# Substitutions in a minibinder for an archaeal EVE domain-containing protein

The target is an EVE domain-containing protein from Archaea.

Target sequence: MSEDQNYGYILRLSTEDWRDQVYELKKYYSGVMRGWKRETPILLAMKTDAGDSFIGYGVVGKVEHLWELPPEEEAYCRENNWKCALTFKALNRFERPYPIKESLLAEDPRKGSFLHAARLTEDQVDAILDAAEEYQEKTENP

Starting binder sequence: NKLKHPKLLSLPAVIQLAEEDPDFDEEEKREWIEILEAMAAENGGTVTLLQWMKANKAFRREVRARRAQ

The predicted pose of the binder on its target:
Amino acid sequence: MSEDQNYGYILRLSTEDWRDQVYELKKYYSGVMRGWKRETPILLAMKTDAGDSFIGYGVVGKVEHLWELPPEEEAYCRENNWKCALTFKALNRFERPYPIKESLLAEDPRKGSFLHAARLTEDQVDAILDAAEEYQEKTENP
Amino acid sequence: NKLKHPKLLSLPAVIQLAEEDPDFDEEEKREWIEILEAMAAENGGTVTLLQWMKANKAFRREVRARRAQ
Repeated sequence: MSEDQNYGYILRLSTEDWRDQVYELKKYYSGVMRGWKRETPILLAMKTDAGDSFIGYGVVGKVEHLWELPPEEEAYCRENNWKCALTFKALNRFERPYPIKESLLAEDPRKGSFLHAARLTEDQVDAILDAAEEYQEKTENP
Repeated sequence: NKLKHPKLLSLPAVIQLAEEDPDFDEEEKREWIEILEAMAAENGGTVTLLQWMKANKAFRREVRARRAQ
């Protein structure tokens, strides 16, 4: 049996409406297939007034391919060329968006749209989330 | 516009997640719930999502290791 590493992924949000949908439904419809698995950490990123930023994170609780979705939801996905739905079992939104340029990914060669569905190692996920939570606790640098 | 601390998960909420987990048998659920209860007791009845994620990852790794023995 395969022993999977505990990878995480960045998923981008293009608009505030899509952000609001994700947080309201706890569901992300993906047009990209990555062999999505339950228990995968997802870092959500979008452009904000603070620049390109991590705005929250969650853990995947369910992955549904088109044929597993209710008919109306399947049709919605087909209309938008989405391949699957990721439902979060836990989801958090940061009060203060954490700029990607202030993270360990500041010098990462994957920029902008290349960060969408980008894989992160377990250590990268842990380090980014630790730093993002510290960023929430500090409103200004001393 | 006040900045807020990280989201806190209540003990009942994380227990519900454990009860619903499709990967664990009943003994593993009981063990996981005991871990969650201990974490919450150290944090005044709650845990942060980040604390939960790290503990969840560690526990799942331990369960997989036991099953591989």

All structures and outcomes here are computed predictions, not experimental measurements.

## L49M

Binder Leu49, in the third helix, rests against the target's Tyr57, Ala90, Leu91 and Asn92. With the L49M substitution, predicted affinity for the target increases, and this variant becomes the running best. Met49 keeps those neighbors and also reaches target Gly58. Its longer, unbranched side chain probably fits this strand surface more closely.

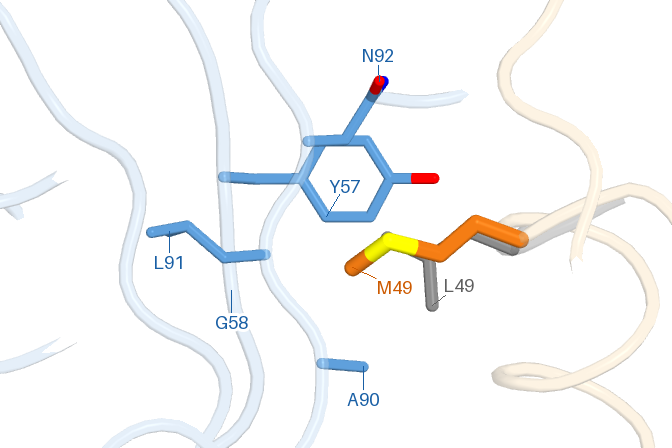
L49M beside target Tyr57, Gly58, Ala90, Leu91 and Asn92, with the old side chain gray, the new one orange and target residues blue. Only one of the repeated predictions is pictured each time, with dashes for its possible hydrogen bonds; the description keeps to bonds found in a majority of the models.

## K7M

Lys7, in a binder loop, only grazes target Leu91 and Asn92. By the model's reckoning, the K7M variant is a weaker binder than the running best, so Lys7 stays. Met7 does settle against Asn92, and the contacts offer no clear explanation for the loss.

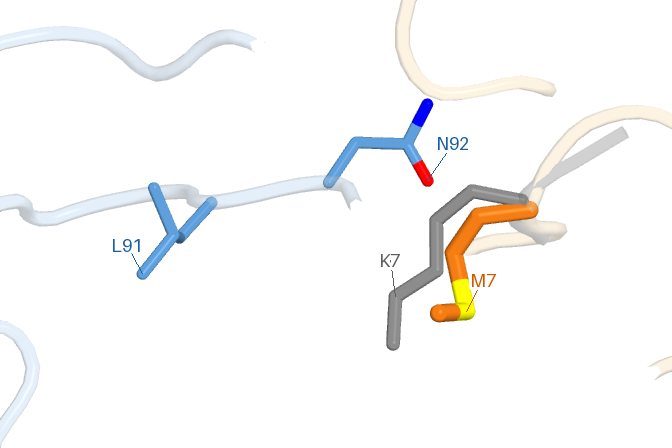
K7M near target Leu91 and Asn92.

## K57R

Lys57, in the binder's third helix, lies against target Glu122 and forms salt bridges with it and Asp126. With K57R, the binder is predicted to hold the target more tightly, and the substitution is carried forward.

Arg57 keeps the same salt bridges, while binder Leu50 gains contact with target Asp130 and binder Lys54 with target Asp126. Arginine's broad charged group may span the acidic side chains better, drawing the two helices together.

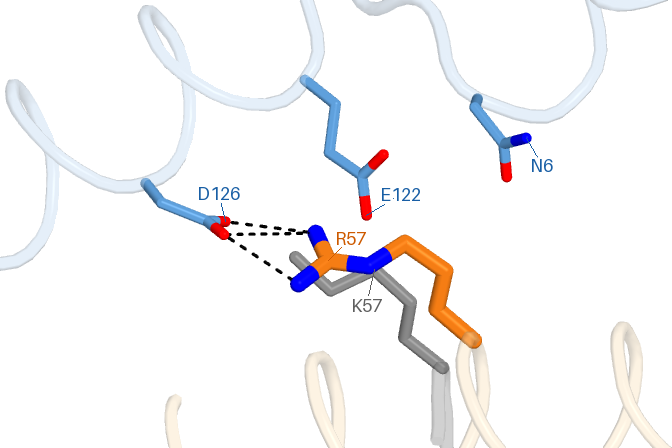
K57R with target Asn6, Glu122 and Asp126.

## L17I and R64A

Leu17, in the binder's first helix, leans on target Lys89, while Arg64, in the third, has no lasting target contact. With L17I and R64A together, modelled affinity stays about the same, and neither is kept. Ile17 still meets Lys89 and Ala64 remains out of contact, which suggests that both are tolerated, though neither is tested alone.

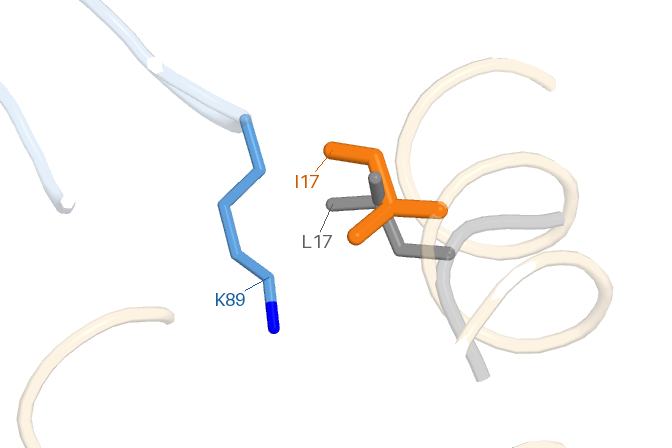
L17I beside target Lys89.

## P22Q

Binder Pro22 sits in a loop and brushes target Arg38. By the model's reckoning, P22Q binds about as well as the running best, which stays unchanged. Gln22 makes fuller contact with Arg38, but neighboring binder Asp21 loses its salt bridge to target Lys89. The gain and loss may cancel.

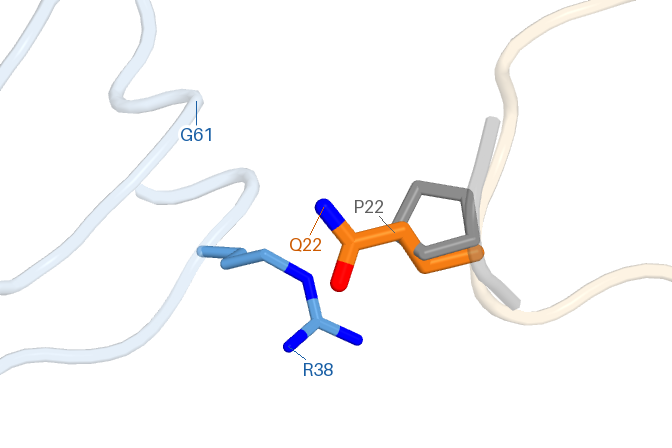
P22Q with target Arg38 and Gly61.

## D21N

Asp21, in the same binder loop, pairs with target Lys89 while sitting near the like charge of target Glu39. With D21N, the modelled binder appears to bind much less tightly, and Asp21 stays.

Asn21 is nearly the same size but neutral, and makes only glancing contact with either residue. The attraction to Lys89 probably outweighs the repulsion from Glu39. That bridge may not be the whole story, since P22Q loses it at no net cost.

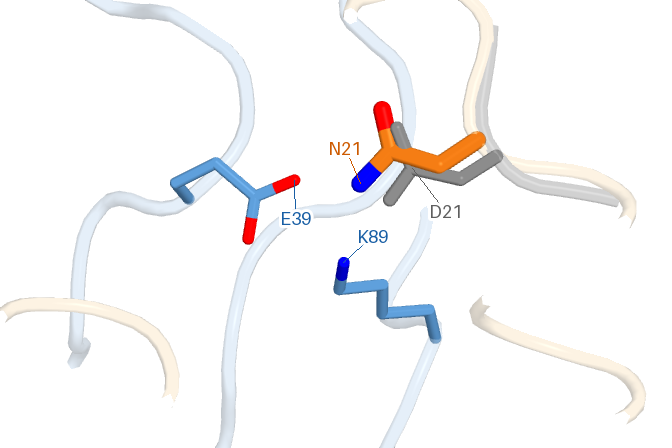
D21N near target Glu39 and Lys89.

## L3K and N56F

Binder Leu3, in a loop, has no stable target contact in the running best, and Asn56, in the third helix, hydrogen-bonds to target Glu39. With L3K and N56F, affinity is expected to fall steeply, and both are dropped.

The variant cannot be placed reliably on the target, so its contacts are unknown. A phenyl ring cannot supply asparagine's hydrogen bond and could crowd this polar site, but Lys3 may share the blame.

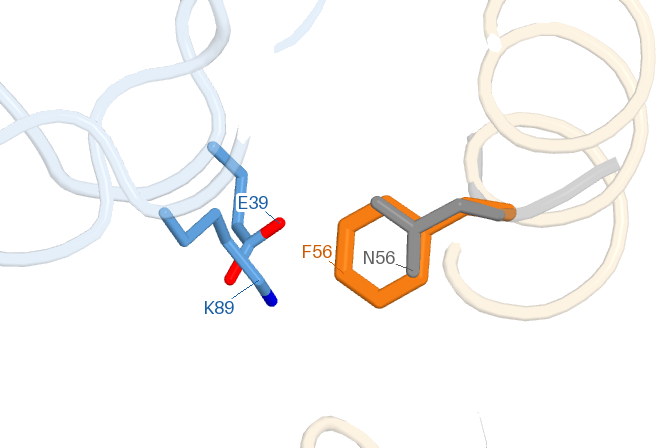
N56F near target Glu39 and Lys89, with the variant laid onto the earlier design's pose.

## L17S

This substitution puts a small polar residue in place of binder Leu17, which rests on target Lys89. The model makes L17S a weaker binder than the running best, so leucine remains.

Ser17 scarcely reaches Lys89, and binder Trp52 loses contact with target Ala90. Together with the apparent tolerance for isoleucine, this suggests that position 17 needs nonpolar bulk against the lysine's hydrocarbon stem.

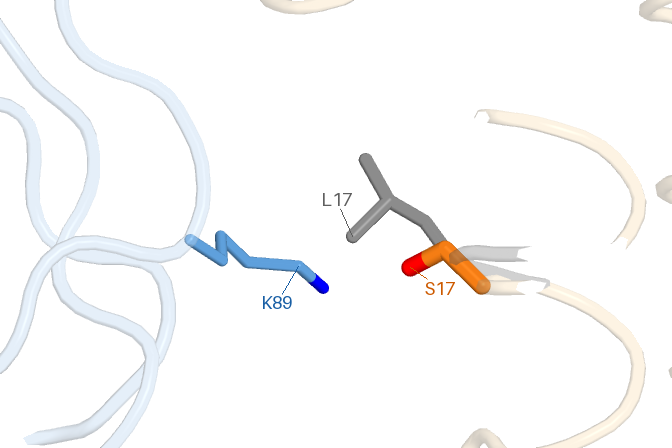
L17S beside target Lys89.

## M53W

Met53, in the binder's third helix, nestles against target Tyr57, Val59 and Leu129. With M53W, the binder is predicted to bind about as tightly as before, and the substitution is not adopted.

Trp53 keeps Val59 but exchanges Tyr57 and Leu129 for target Glu39 and Pro41, and binder Lys54 loses contact with target Asp126. The larger ring seems to trade one patch of surface for another without net benefit.

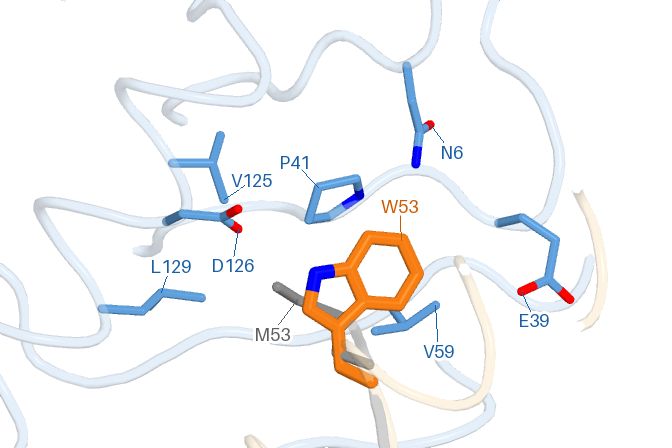
M53W among target Asn6, Glu39, Pro41, Val59, Val125, Asp126 and Leu129.

## D21E

Here binder Asp21, the salt-bridge partner of target Lys89, is lengthened by one methylene and keeps its charge. With D21E, predicted affinity decreases, and Asp21 is retained.

Glu21 bridges to both Lys89 and Arg38 of the target and remains near Glu39, but binder Leu17 loses its contact with Lys89. The longer side chain may disturb the fit around that lysine. Taken with D21N, this suggests that both charge and length matter.

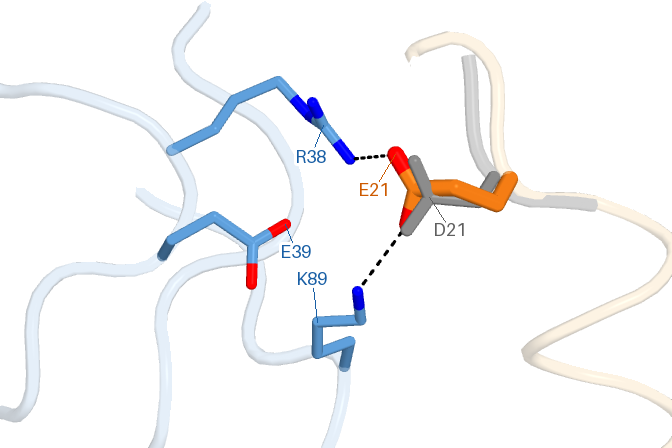
D21E with target Arg38, Glu39 and Lys89.

## R57K and R60Y

In the binder's third helix, Arg57 bridges to target Glu122 and Asp126. Arg60 lies against target Glu39 and forms a salt bridge with it, close to the like charge of Lys89. By the model's reckoning, the variant with R57K and R60Y is a far weaker binder than the running best, and it is set aside.

Lys57 keeps its salt bridges, while Tyr60 contacts Glu39 with a hydrogen bond in place of the charge pair. Binder Leu17 also parts from Lys89. Both substitutions probably contribute, since R57K undoes an earlier gain.

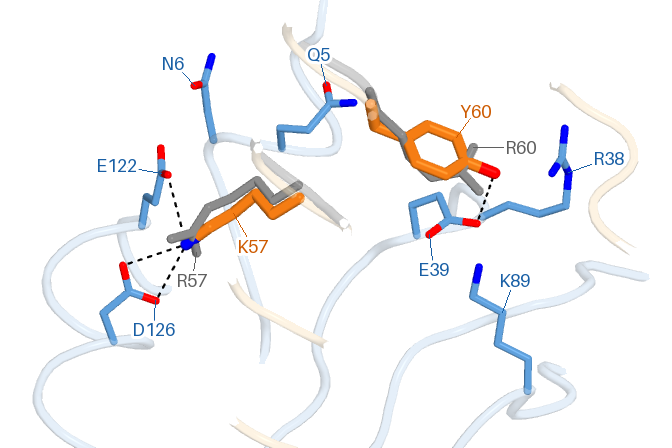
R57K and R60Y with target residues including Glu39, Lys89, Glu122 and Asp126.

## R60A

This substitution trims binder Arg60, the salt-bridge partner of target Glu39, to a methyl group. With R60A, the modelled binder appears to bind far less tightly, so Arg60 stays.

Ala60 still touches Glu39, but the salt bridge is gone, as are the contacts of binder Asn56 with Glu39 and binder Leu17 with target Lys89. A new hydrogen bond from binder Arg64 to target Asn6 does not compensate. Arg60 probably helps hold this whole cluster in place.

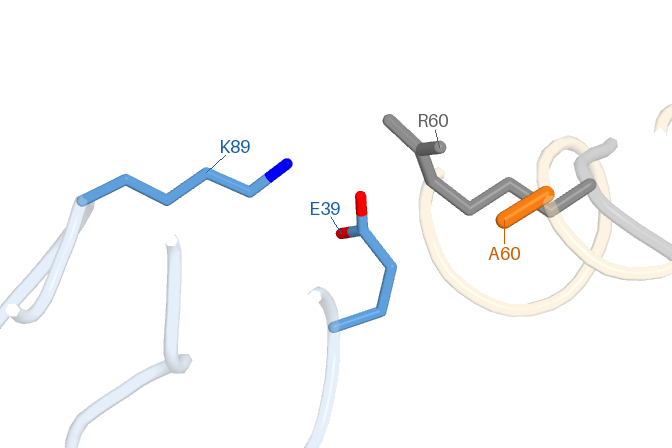
R60A near target Glu39 and Lys89.

## P6K and R64E

Neither Pro6, in a binder loop, nor Arg64, in the third helix, makes a persistent target contact. With P6K and R64E, affinity is predicted to increase, and both enter the running best.

Lys6 reaches target Glu133 and forms a salt bridge, while Glu64 stays clear of the target. The new charge pair is a plausible explanation, but no variant separates the two substitutions.

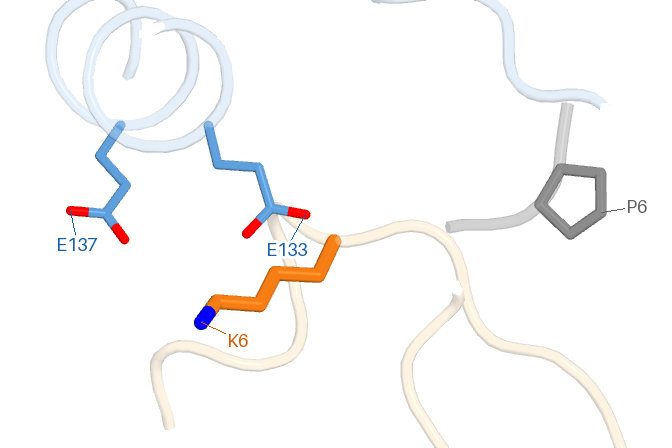
P6K near target Glu133 and Glu137, with the old binder laid onto the new pose.

## K54Q and R57F

Binder Lys54 touches target Asp126 and bridges to Asp130. Binder Arg57 contacts target Asn6 and Glu122 and bridges to Glu122 and Asp126. The model rates the variant with K54Q and R57F a much weaker binder than the running best, and neither is kept.

No dependable bound structure emerges. Both substitutions remove positive charge facing an acidic target helix, which likely explains the loss, though their separate shares are unknown.

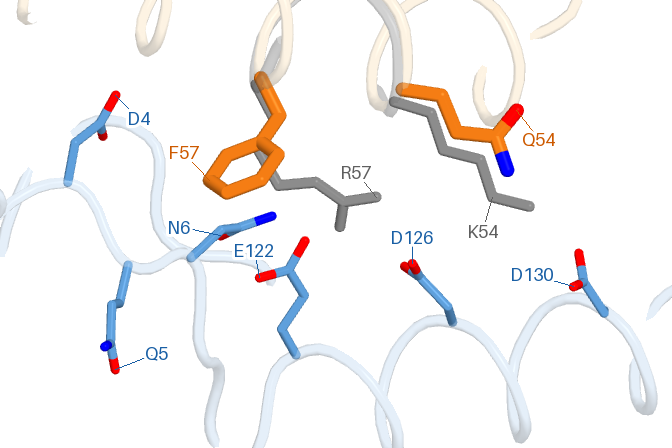
K54Q and R57F near target Glu122, Asp126 and Asp130, with the variant laid onto the earlier design's pose.

## R60Y

Tyrosine now replaces binder Arg60, the partner of target Glu39, as the only substitution in the running best. With R60Y, the binder is predicted to bind less tightly, and Arg60 remains.

Tyr60 lies against Glu39 and hydrogen-bonds to it and to target Arg38. Binder Asp21 gains a salt bridge to Arg38, while binder Leu17 again loses target Lys89. As with alanine, a neutral side chain seems unable to replace the charge pair with Glu39.

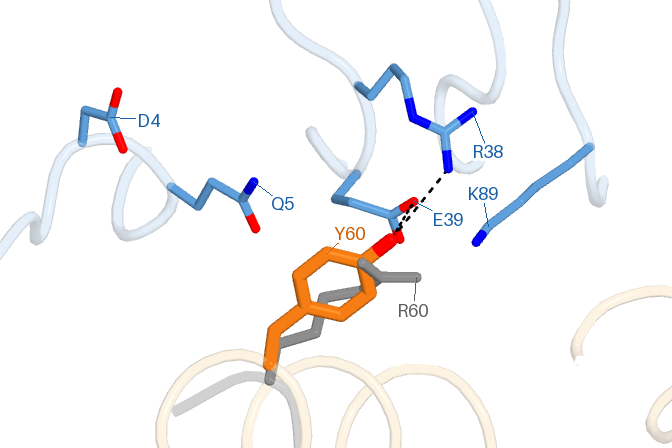
R60Y with target residues including Arg38, Glu39 and Lys89.

## K7A and N56R

Binder Lys7 now rests on target Asn92, and binder Asn56 hydrogen-bonds to target Glu39. With K7A and N56R, affinity is expected to decrease, so the running best stands.

Ala7 still touches Asn92. Arg56 forms a salt bridge with Glu39, near the like charge of target Lys89, but binder Arg60 loses its hold on Glu39. The new arginine may simply displace the established one, although a cost from K7A cannot be excluded.

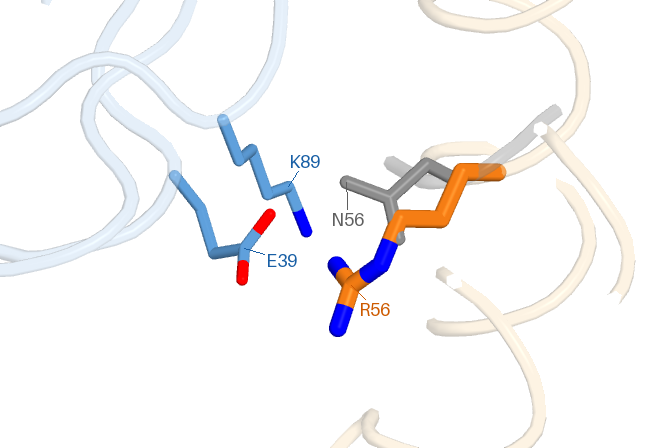
N56R near target Glu39 and Lys89.

## The design with P6K, L49M, K57R and R64E

The best design overall carries these four substitutions. It is predicted to bind far better than the starting design, and its interface is modelled with confidence.

Final binder sequence: NKLKHKKLLSLPAVIQLAEEDPDFDEEEKREWIEILEAMAAENGGTVTMLQWMKANRAFRREVEARRAQ

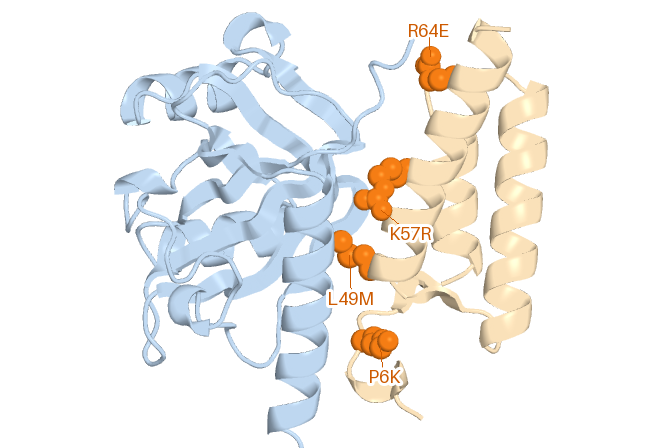
The whole final complex, with the target pale blue, the binder pale orange and side chains that differ from the start as orange spheres.

## What this target wants from a binder

The predictions favor a binder whose third helix lays nonpolar side chains across the target's strands and adjoining helix. Binder Met49, Leu50, Trp52 and Met53 cover the surface around target Tyr57, Val59, Ala90 and Leu129, and the Leu50 backbone hydrogen-bonds to Tyr57. Methionine is preferred to leucine at 49, while tryptophan at 53 adds nothing.

Along the target's acidic helix, the predictions favor positive charge. Binder Arg57, preferred to lysine, pairs with Glu122 and Asp126, while Arg61 pairs with Glu122 and Lys54 with Asp130. Binder Lys6 extends the pattern to Glu133, though its benefit is seen only together with Glu64.

Around target Arg38, Glu39 and Lys89, the preferences are narrow. The binder fares best with arginine at 60 and asparagine at 56 facing Glu39, and with aspartate at 21 and leucine or isoleucine at 17 facing Lys89. Binder Asp23 supplies a salt bridge to Arg38.

The predictions argue against neutralizing or lengthening binder Asp21, making position 17 small and polar, replacing Arg60 with a neutral residue, or removing the charges at 54 and 57 together. Methionine at 7 is also disfavored, and both variants with a larger residue at 56 fare worse, though each carries a second substitution. An added salt bridge seems to be of little use here when it unsettles an existing contact.